Engineer: The target is outer membrane protein A from Ignatzschineriaceae, possibly just one domain of it.

Target sequence: MKKQLTTLVIAGLVASTSAMAQLEGLVDRQGDFVRDRQGECVLVLDGTPGCGARSVSLSADTFFDFDKAVLKPAGKAELNKLAAQIKQDGAKVRSISLAGYTDGIGSQQYNLGLSERRAKAVEAYLVENGVSPSIITTKGYGKENPIATNETAEGRAKNRRVDVVINGVVGK

Starting nanobody: QVQLQESGGGLVQPGGSLRLSCAASGDISRIFIMGWYRQSPGKQRELVATIDRDGITDHVYSVKGRFTISRENAKNAWYLQMNSLKPEDTGVYYCHAYLEDYEDSWGQGTQVTVSS

Predicted complex (target, then binder):
């Protein structure tokens, strides 16, 4: 494990067409990710996705009022914790993806706008709390990619979210 | 509470027309988006069309150009004009109100049958 991180990061960049996807985790014969002494993924060209990434879904209902993109106090509290974790990880964080989603009600054109504004509000707050904007990519997807049925209130609540994918962080 | 009542369903020949009506009562100021859904036998209920408070409409591709959702504010009524009906449009049609605070209300449904 001791030699892989520096060498593999450099080698992965050489192979890039989408630079952030070039280096992925080395897996052993059982399919488990190989990690160094610090718990960091061993990254290799043509590795297996998912070692250096983690994700969390932020419930839109906790973060925003109905049809709004202004952060509620509870949402700010959660983002303070997230920003602190990102800052603690420092240079190990290569990129952050923020993806906004709505439930399936209403037009896609309207929901694209709402989801984009919500995801941008999350980005703006993270930046205010010291996260570099240069590593953040933010997009609204509207009604796309439901994770639950839109036929029930409970399913729609699950679909109303901002997904955060943090690449380059070793899961601890 | 918002109560919805559909009317205007029936049996029609292919190529024919129907106009569905949805009357709303109760706390109608909470209605954010109105919609029409349909359920064909053995299938899941699917969206047909929506109209928001600004009058912006959206129709699914399979009905675009044939169906038109509209509203009449003076009567607290919403309509689905269905033209050029096809056998695959057969199903139970439901009026749906999406309310502020993520609540919703459904009508009882009205049967539309397009028989060759």
């Amino acid at each position: 494990m001791k030699k892989q991180l520096t060498t593999l990061v450099i080698a992965g960049l050489v192979a890039s067409t989408s630079a952030m996807a070039q280096l992925e985790g080395l897996v052993d014969r059982q399919g488990d990710f190989v990690r160094d002494r610090q718990g960091e993924c061993v990254l290799v060209l043509d590795g297996t996705p998912g070692c250096g990434a983690r994700s969390v879904s932020l419930s839109a209902d906790t973060f925003f009022d109905f049809d709004k993109a202004v952060l509620k106090p509870a949402g700010k509290a959660e983002l303070n914790k997230l920003a602190a974790q990102i800052k603690q990880d420092g240079a190990k964080v290569r990129s952050i993806s923020l993806a906004g989603y709505t439930d399936g009600i209403g037009s896609q054109q309207y929901n694209l706008g709402l989801s984009e504004r919500r995801a941008k509000a999350v980005e703006a707050y993270l930046v205010e709390n010291g996260v570099s904007p240069s590593i953040i990519t933010t997009k609204g997807y509207g009604k796309e990619n439901p994770i639950a049925t839109n036929e029930t209130a409970e399913g729609r609540a699950k679909n109303r979210r901002v997904d955060v994918v943090i690449n380059g962080v070793v899961g601890k | 509470q918002v109560q919805l009542q559909e009317s205007g369903g029936g049996l029609v020949q292919p190529g024919g027309s129907l106009r569905l009506s949805c009357a709303a009562s109760g706390d109608i100021s909470r209605i954010f988006i109105m919609g029409w859904y349909r359920q064909s036998p053995g299938k899941q209920r699917e969206l047909v069309a929506t109209i928001d408070r600004d009058g912006i409409t959206d129709h699914v591709y399979s009905v675009k150009g044939r169906f038109t959702i509209s509203r009449e504010n003076a009567k607290n009524a919403w309509y689905l004009q269905m033209n050029s009906l096809k056998p695959e449009d057969t199903g139970v049609y439901y009026c749906h109100a999406y309310l502020e605070d993520y609540e919703d209300s459904w009508g009882q449904g009205t049967q539309v049958t397009v028989s060759s």

Analyst: The structures and outcomes we discuss are computed by a structural model, so they are plausible but untested by measurement.

Engineer: Numbering each chain sequentially, the first round swaps D58F in the binder's CDR2 and Y98S in CDR3. What happens?

Analyst: D58 rests against target S107, while Y98 lies against target F66 and I105 and hydrogen-bonds to D103. Predicted binding is weaker, so the starting design remains the parent sequence. The model cannot place the variant reliably. Serine gives up the ring and its reach, and phenylalanine may suit a polar spot poorly, but either swap could be responsible.

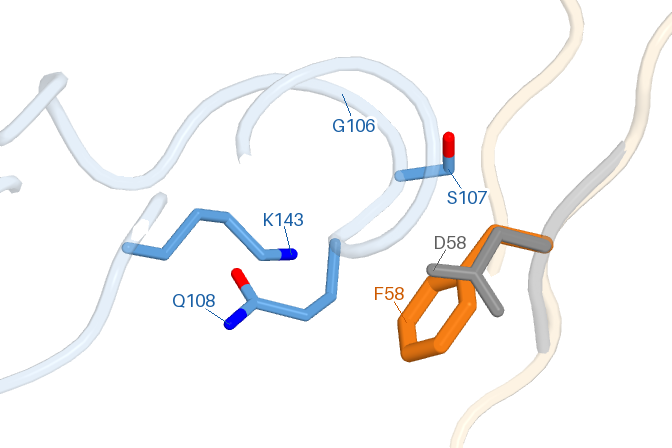
D58F, laid onto the earlier pose near target G106, S107, Q108 and K143, with the old side chain gray, the new one orange and target residues blue. Throughout, dashed lines are the polar contacts of just the one model drawn; some don't hold up in repeat predictions, and the text doesn't count them.

Engineer: And D58F with Y98F?

Analyst: The same contacts are at stake, including Y98's hydrogen bond to target D103. This variant ranks lower, with no dependable pose. Keeping the ring at 98 is therefore not enough in this pair. The missing hydroxyl may matter, or D58F may account for both results.

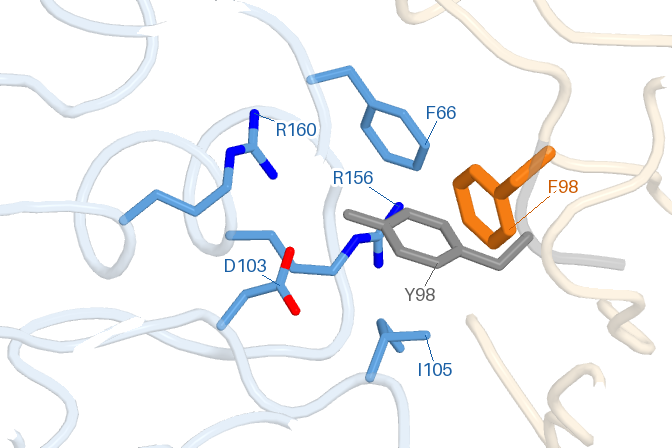
Y98F with target F66, D103, I105, R156 and R160.

Engineer: What about I56L in CDR2 with E100R in CDR3?

Analyst: I56 has no consistent contact with the target, and E100 leans on target F66. The modelled interface improves, and this becomes the parent sequence. The pose shifts: L56 settles against target S107 and Q109, R100 still meets F66, and binder Y98 loses its packing on F66. Leucine's different branching may help it reach the surface, and arginine can lie along an aromatic ring, but I can't divide the credit.

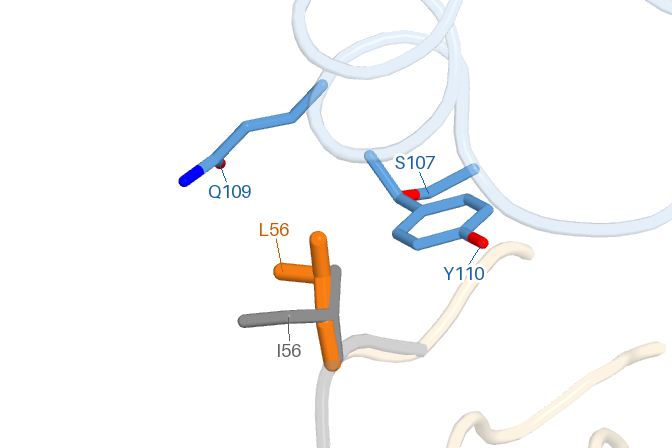
I56L near target S107, Q109 and Y110, with the old binder laid onto the new pose.

Engineer: Next is I33V in CDR1 with Y102K in CDR3.

Analyst: I33 sits against target I105, and Y102 against target F66 and R160. Computed binding goes down sharply, and the model finds no convincing arrangement. Valine shortens a hydrophobic contact, while lysine replaces a broad ring with a positive charge near an arginine. Both could contribute.

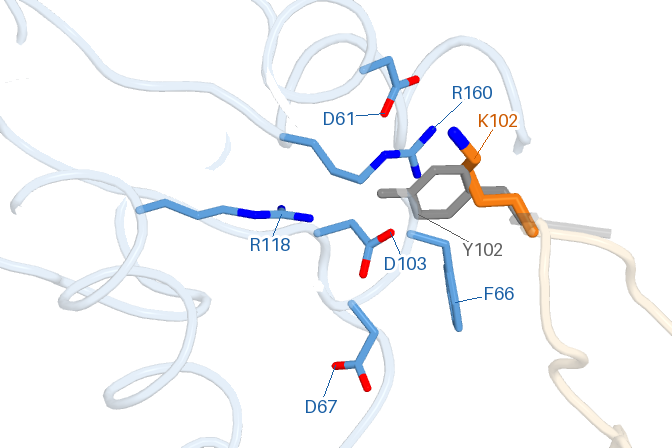
Y102K among target D61, F66, D67, D103, R118 and R160.

Engineer: How does D52W fare on its own?

Analyst: D52, in CDR2, only grazes target S107 and Y110. The variant is expected to be a much weaker binder, and its placement is uncertain. Tryptophan may be too large for the gap, as a lightly touching residue need not have room to grow.

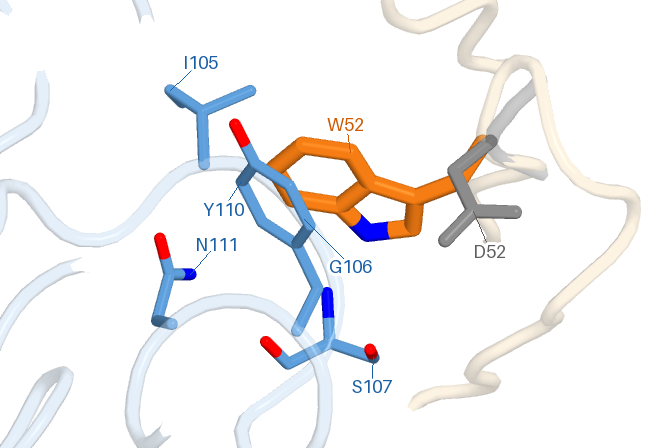
D52W, laid onto the earlier pose beside target I105, G106, S107, Y110 and N111.

Engineer: What does L99M in CDR3 do?

Analyst: L99 just brushes target F66. Predicted binding is essentially unchanged, so the parent sequence keeps leucine. Methionine is similarly hydrophobic and makes the same faint contact. Elsewhere, binder D58 gains a hydrogen bond to the backbone of target Q108, and binder Y98 regains F66, without any clear benefit.

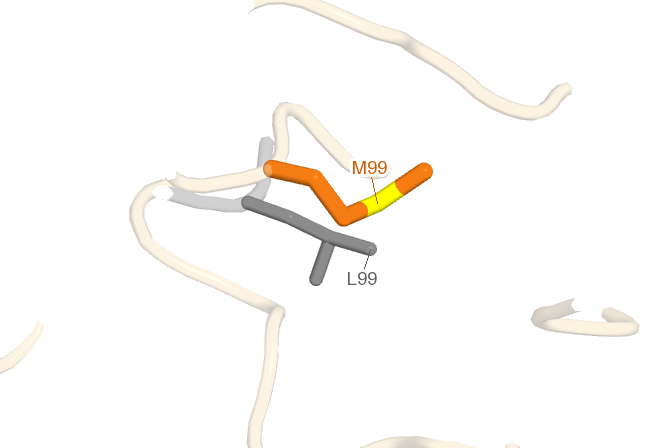
L99M, with no target residue close enough to be drawn.

Engineer: Suppose we combine L56P with D104I in CDR3.

Analyst: L56 lies against target S107 and Q109, and D104 forms a salt bridge with target R156. The modelled interface deteriorates, leaving no trustworthy pose. Isoleucine cannot pair with arginine, and proline constrains the backbone while offering less reach. Either could explain it.

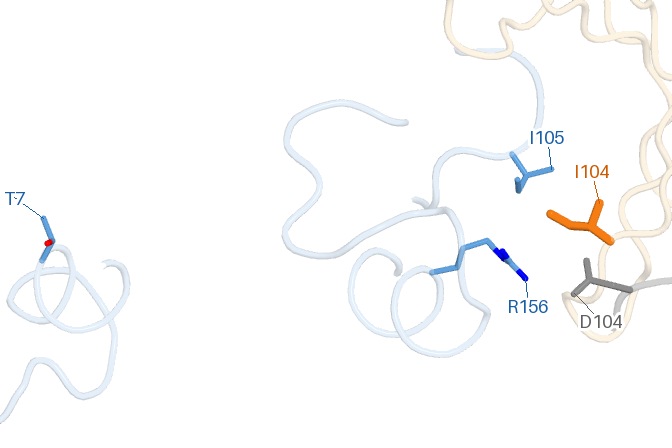
D104I with target T7, I105 and R156.

Engineer: And F32L in CDR1 with Y102S?

Analyst: F32 nestles against target F66, D67 and Y110, and Y102 against F66 and R160. The pair ranks far lower, and the model cannot settle on how it docks. Both swaps remove aromatic rings beside F66, which probably strips cover from that hydrophobic patch.

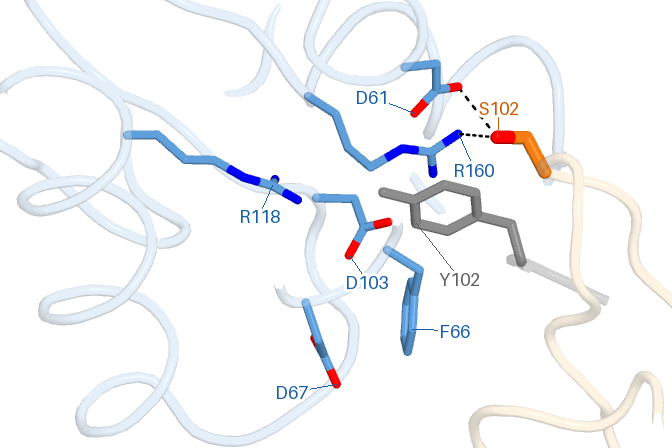
Y102S among target D61, F66, D67, D103, R118 and R160.

Engineer: What if Y102E is the only swap?

Analyst: Again, the tyrosine being replaced touches target F66 and R160. Predicted binding is much weaker, with no reliable placement. This time the loss belongs to position 102 alone. Glutamate could in principle pair with R160, but apparently that cannot substitute for a flat ring against phenylalanine and arginine.

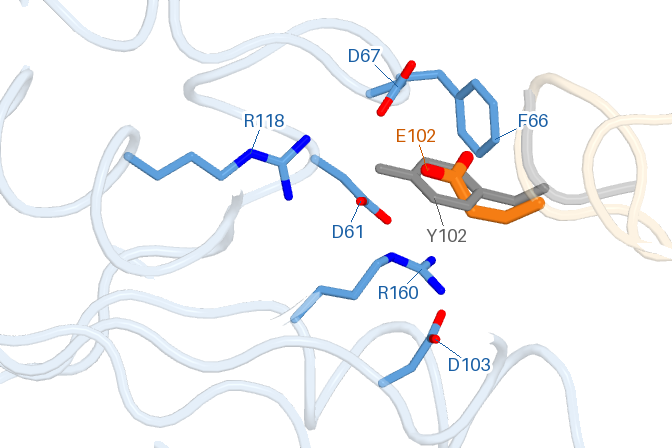
Y102E among target D61, F66, D67, D103, R118 and R160.

Engineer: The next round makes H96Y, at the base of CDR3.

Analyst: H96 makes no lasting contact with the target. Computed binding goes up substantially, and Y96 joins the parent sequence. The new tyrosine only skims target I105, but binder Y98 now packs against target D103 and hydrogen-bonds to R160. The benefit is probably indirect, with the larger ring helping to position its neighbour.

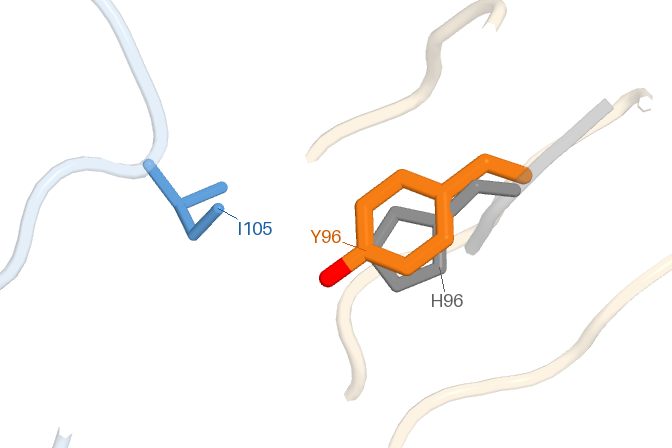
H96Y beside target I105, with the old binder laid onto the new pose.

Engineer: How about F32R with R100M?

Analyst: F32 touches target F66, D67 and Y110, and R100 rests on F66. The result is expected to be a weaker binder, so both swaps are dropped. R32 keeps F66 and forms a salt bridge with D67 but loses Y110, while M100 hardly reaches F66. The charge pair seems not to repay the lost packing, though neither swap is isolated.

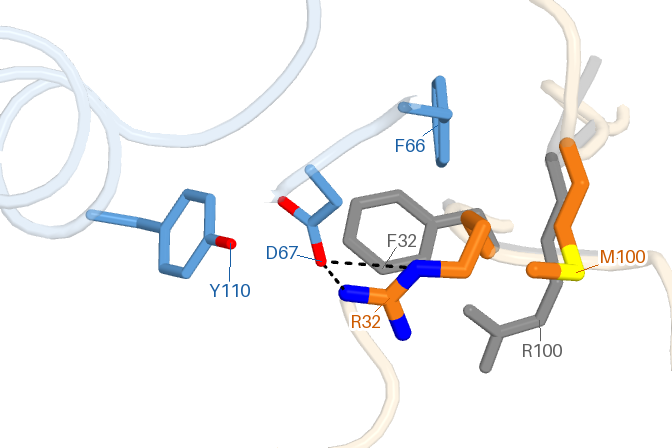
F32R and R100M with target F66, D67 and Y110.

Engineer: And F32H by itself?

Analyst: That replaces the same ring against target F66, D67 and Y110. It ranks about level with the parent sequence, which keeps F32. Histidine retains only F66, and binder I33 picks up target G106. A smaller ring appears adequate, suggesting that the D67 and Y110 contacts are dispensable. That makes R100M a suspect in the previous round, although arginine at 32 could have its own cost.

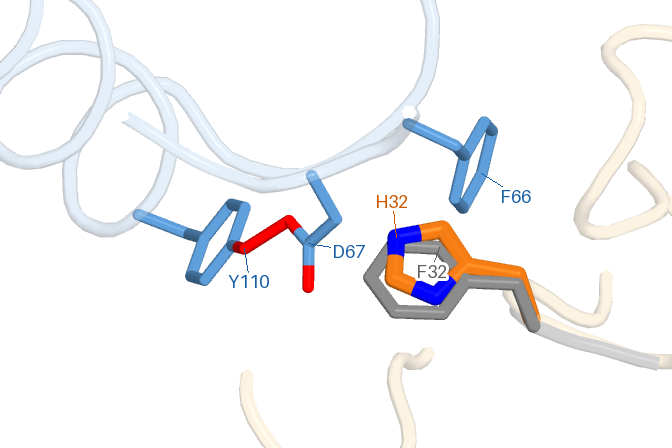
F32H with target F66, D67 and Y110.

Engineer: What comes of D58E with Y102D?

Analyst: In the current parent sequence, D58 touches target S107 and forms a salt bridge with K143, while Y102 lies against target D61, F66 and R160. The modelled interface deteriorates severely. E58 keeps its contacts and adds a hydrogen bond to the backbone of target Q108. D102 packs against target A153, R156 and R160 and forms salt bridges with both arginines, but it leaves D61 and F66 and brings its negative charge close to target D103. Binder Y98 also loses its packing on D103 and its hydrogen bond to R160. Given the Y102E result, position 102 is the likelier cause, despite the new salt bridges.

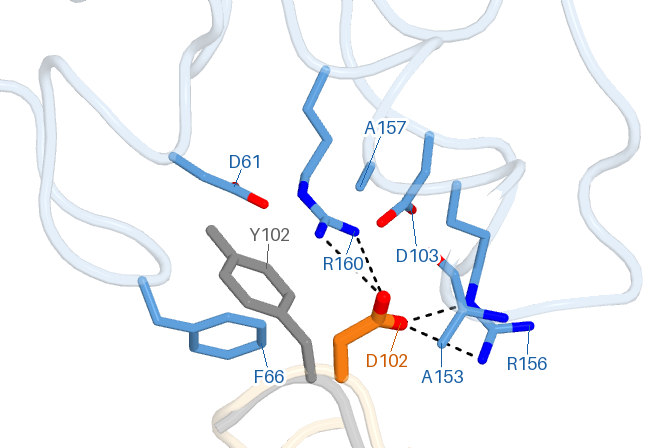
Y102D among target D61, F66, D103, A153, R156, A157 and R160.

Engineer: What about S29F in CDR1?

Analyst: S29 has no regular contact with the target. Computed binding holds about steady, and serine stays. Phenylalanine doesn't engage the target either, so its extra surface presumably goes unused. Binder I33 gains contact with target G106, to no evident effect.

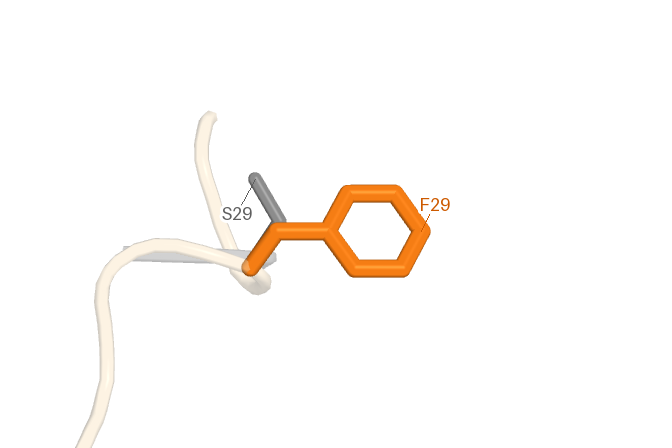
S29F, with no target residue close enough to be drawn.

Engineer: And L99R?

Analyst: L99 has only its glancing contact with target F66. Predicted binding is far weaker, and the model no longer gives a credible pose. So slight a contact doesn't explain so large a loss. Since methionine is tolerated, a hydrophobic side chain here may support the shape of CDR3, which a charged one could disturb.

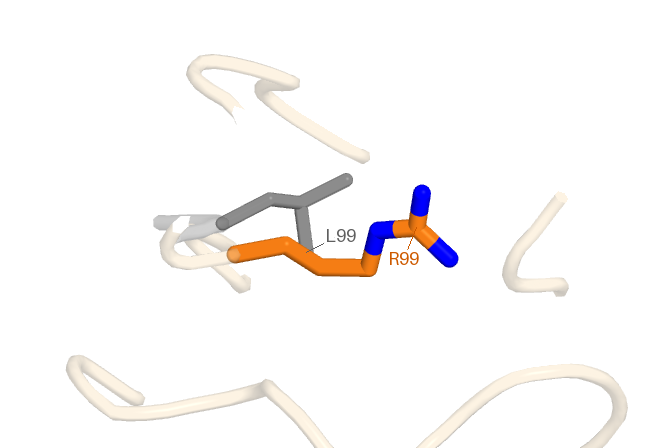
L99R, laid onto the earlier pose, with no target residue close enough to be drawn.

Engineer: Which design comes out best overall?

Analyst: The one carrying I56L, H96Y and E100R. It ranks far higher than the start, although confidence in its predicted interface is only moderate.

Final sequence: QVQLQESGGGLVQPGGSLRLSCAASGDISRIFIMGWYRQSPGKQRELVATIDRDGLTDHVYSVKGRFTISRENAKNAWYLQMNSLKPEDTGVYYCYAYLRDYEDSWGQGTQVTVSS

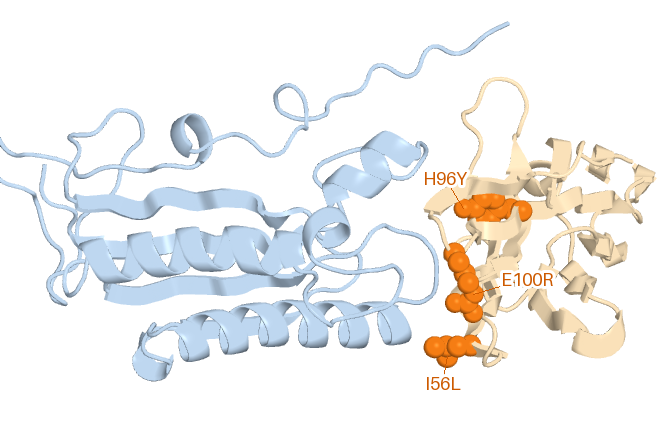
The whole final complex, with the target pale blue, the binder pale orange and the side chains that differ from the start as orange spheres.

Engineer: So what does this target want from a binder?

Analyst: The predictions favor covering target F66 with binder F32, R100 and Y102. Tyrosine at 102 has the strongest support, since every variant replacing it ranks far lower, while position 32 also accepts histidine. They favor tyrosine at 98, packing against target I105 and hydrogen-bonding to D103 and R160, with another tyrosine at 96 apparently supporting it. Position 99 suits leucine or methionine.

Around that core, binder I33 meets target I105, L56 meets S107 and Q109, and the acidic D58 and D104 pair with target K143 and R156. These look worth keeping, though they were only changed alongside other swaps. The predictions argue against tryptophan at 52, arginine at 99, and giving up packing around F66 for extra salt bridges.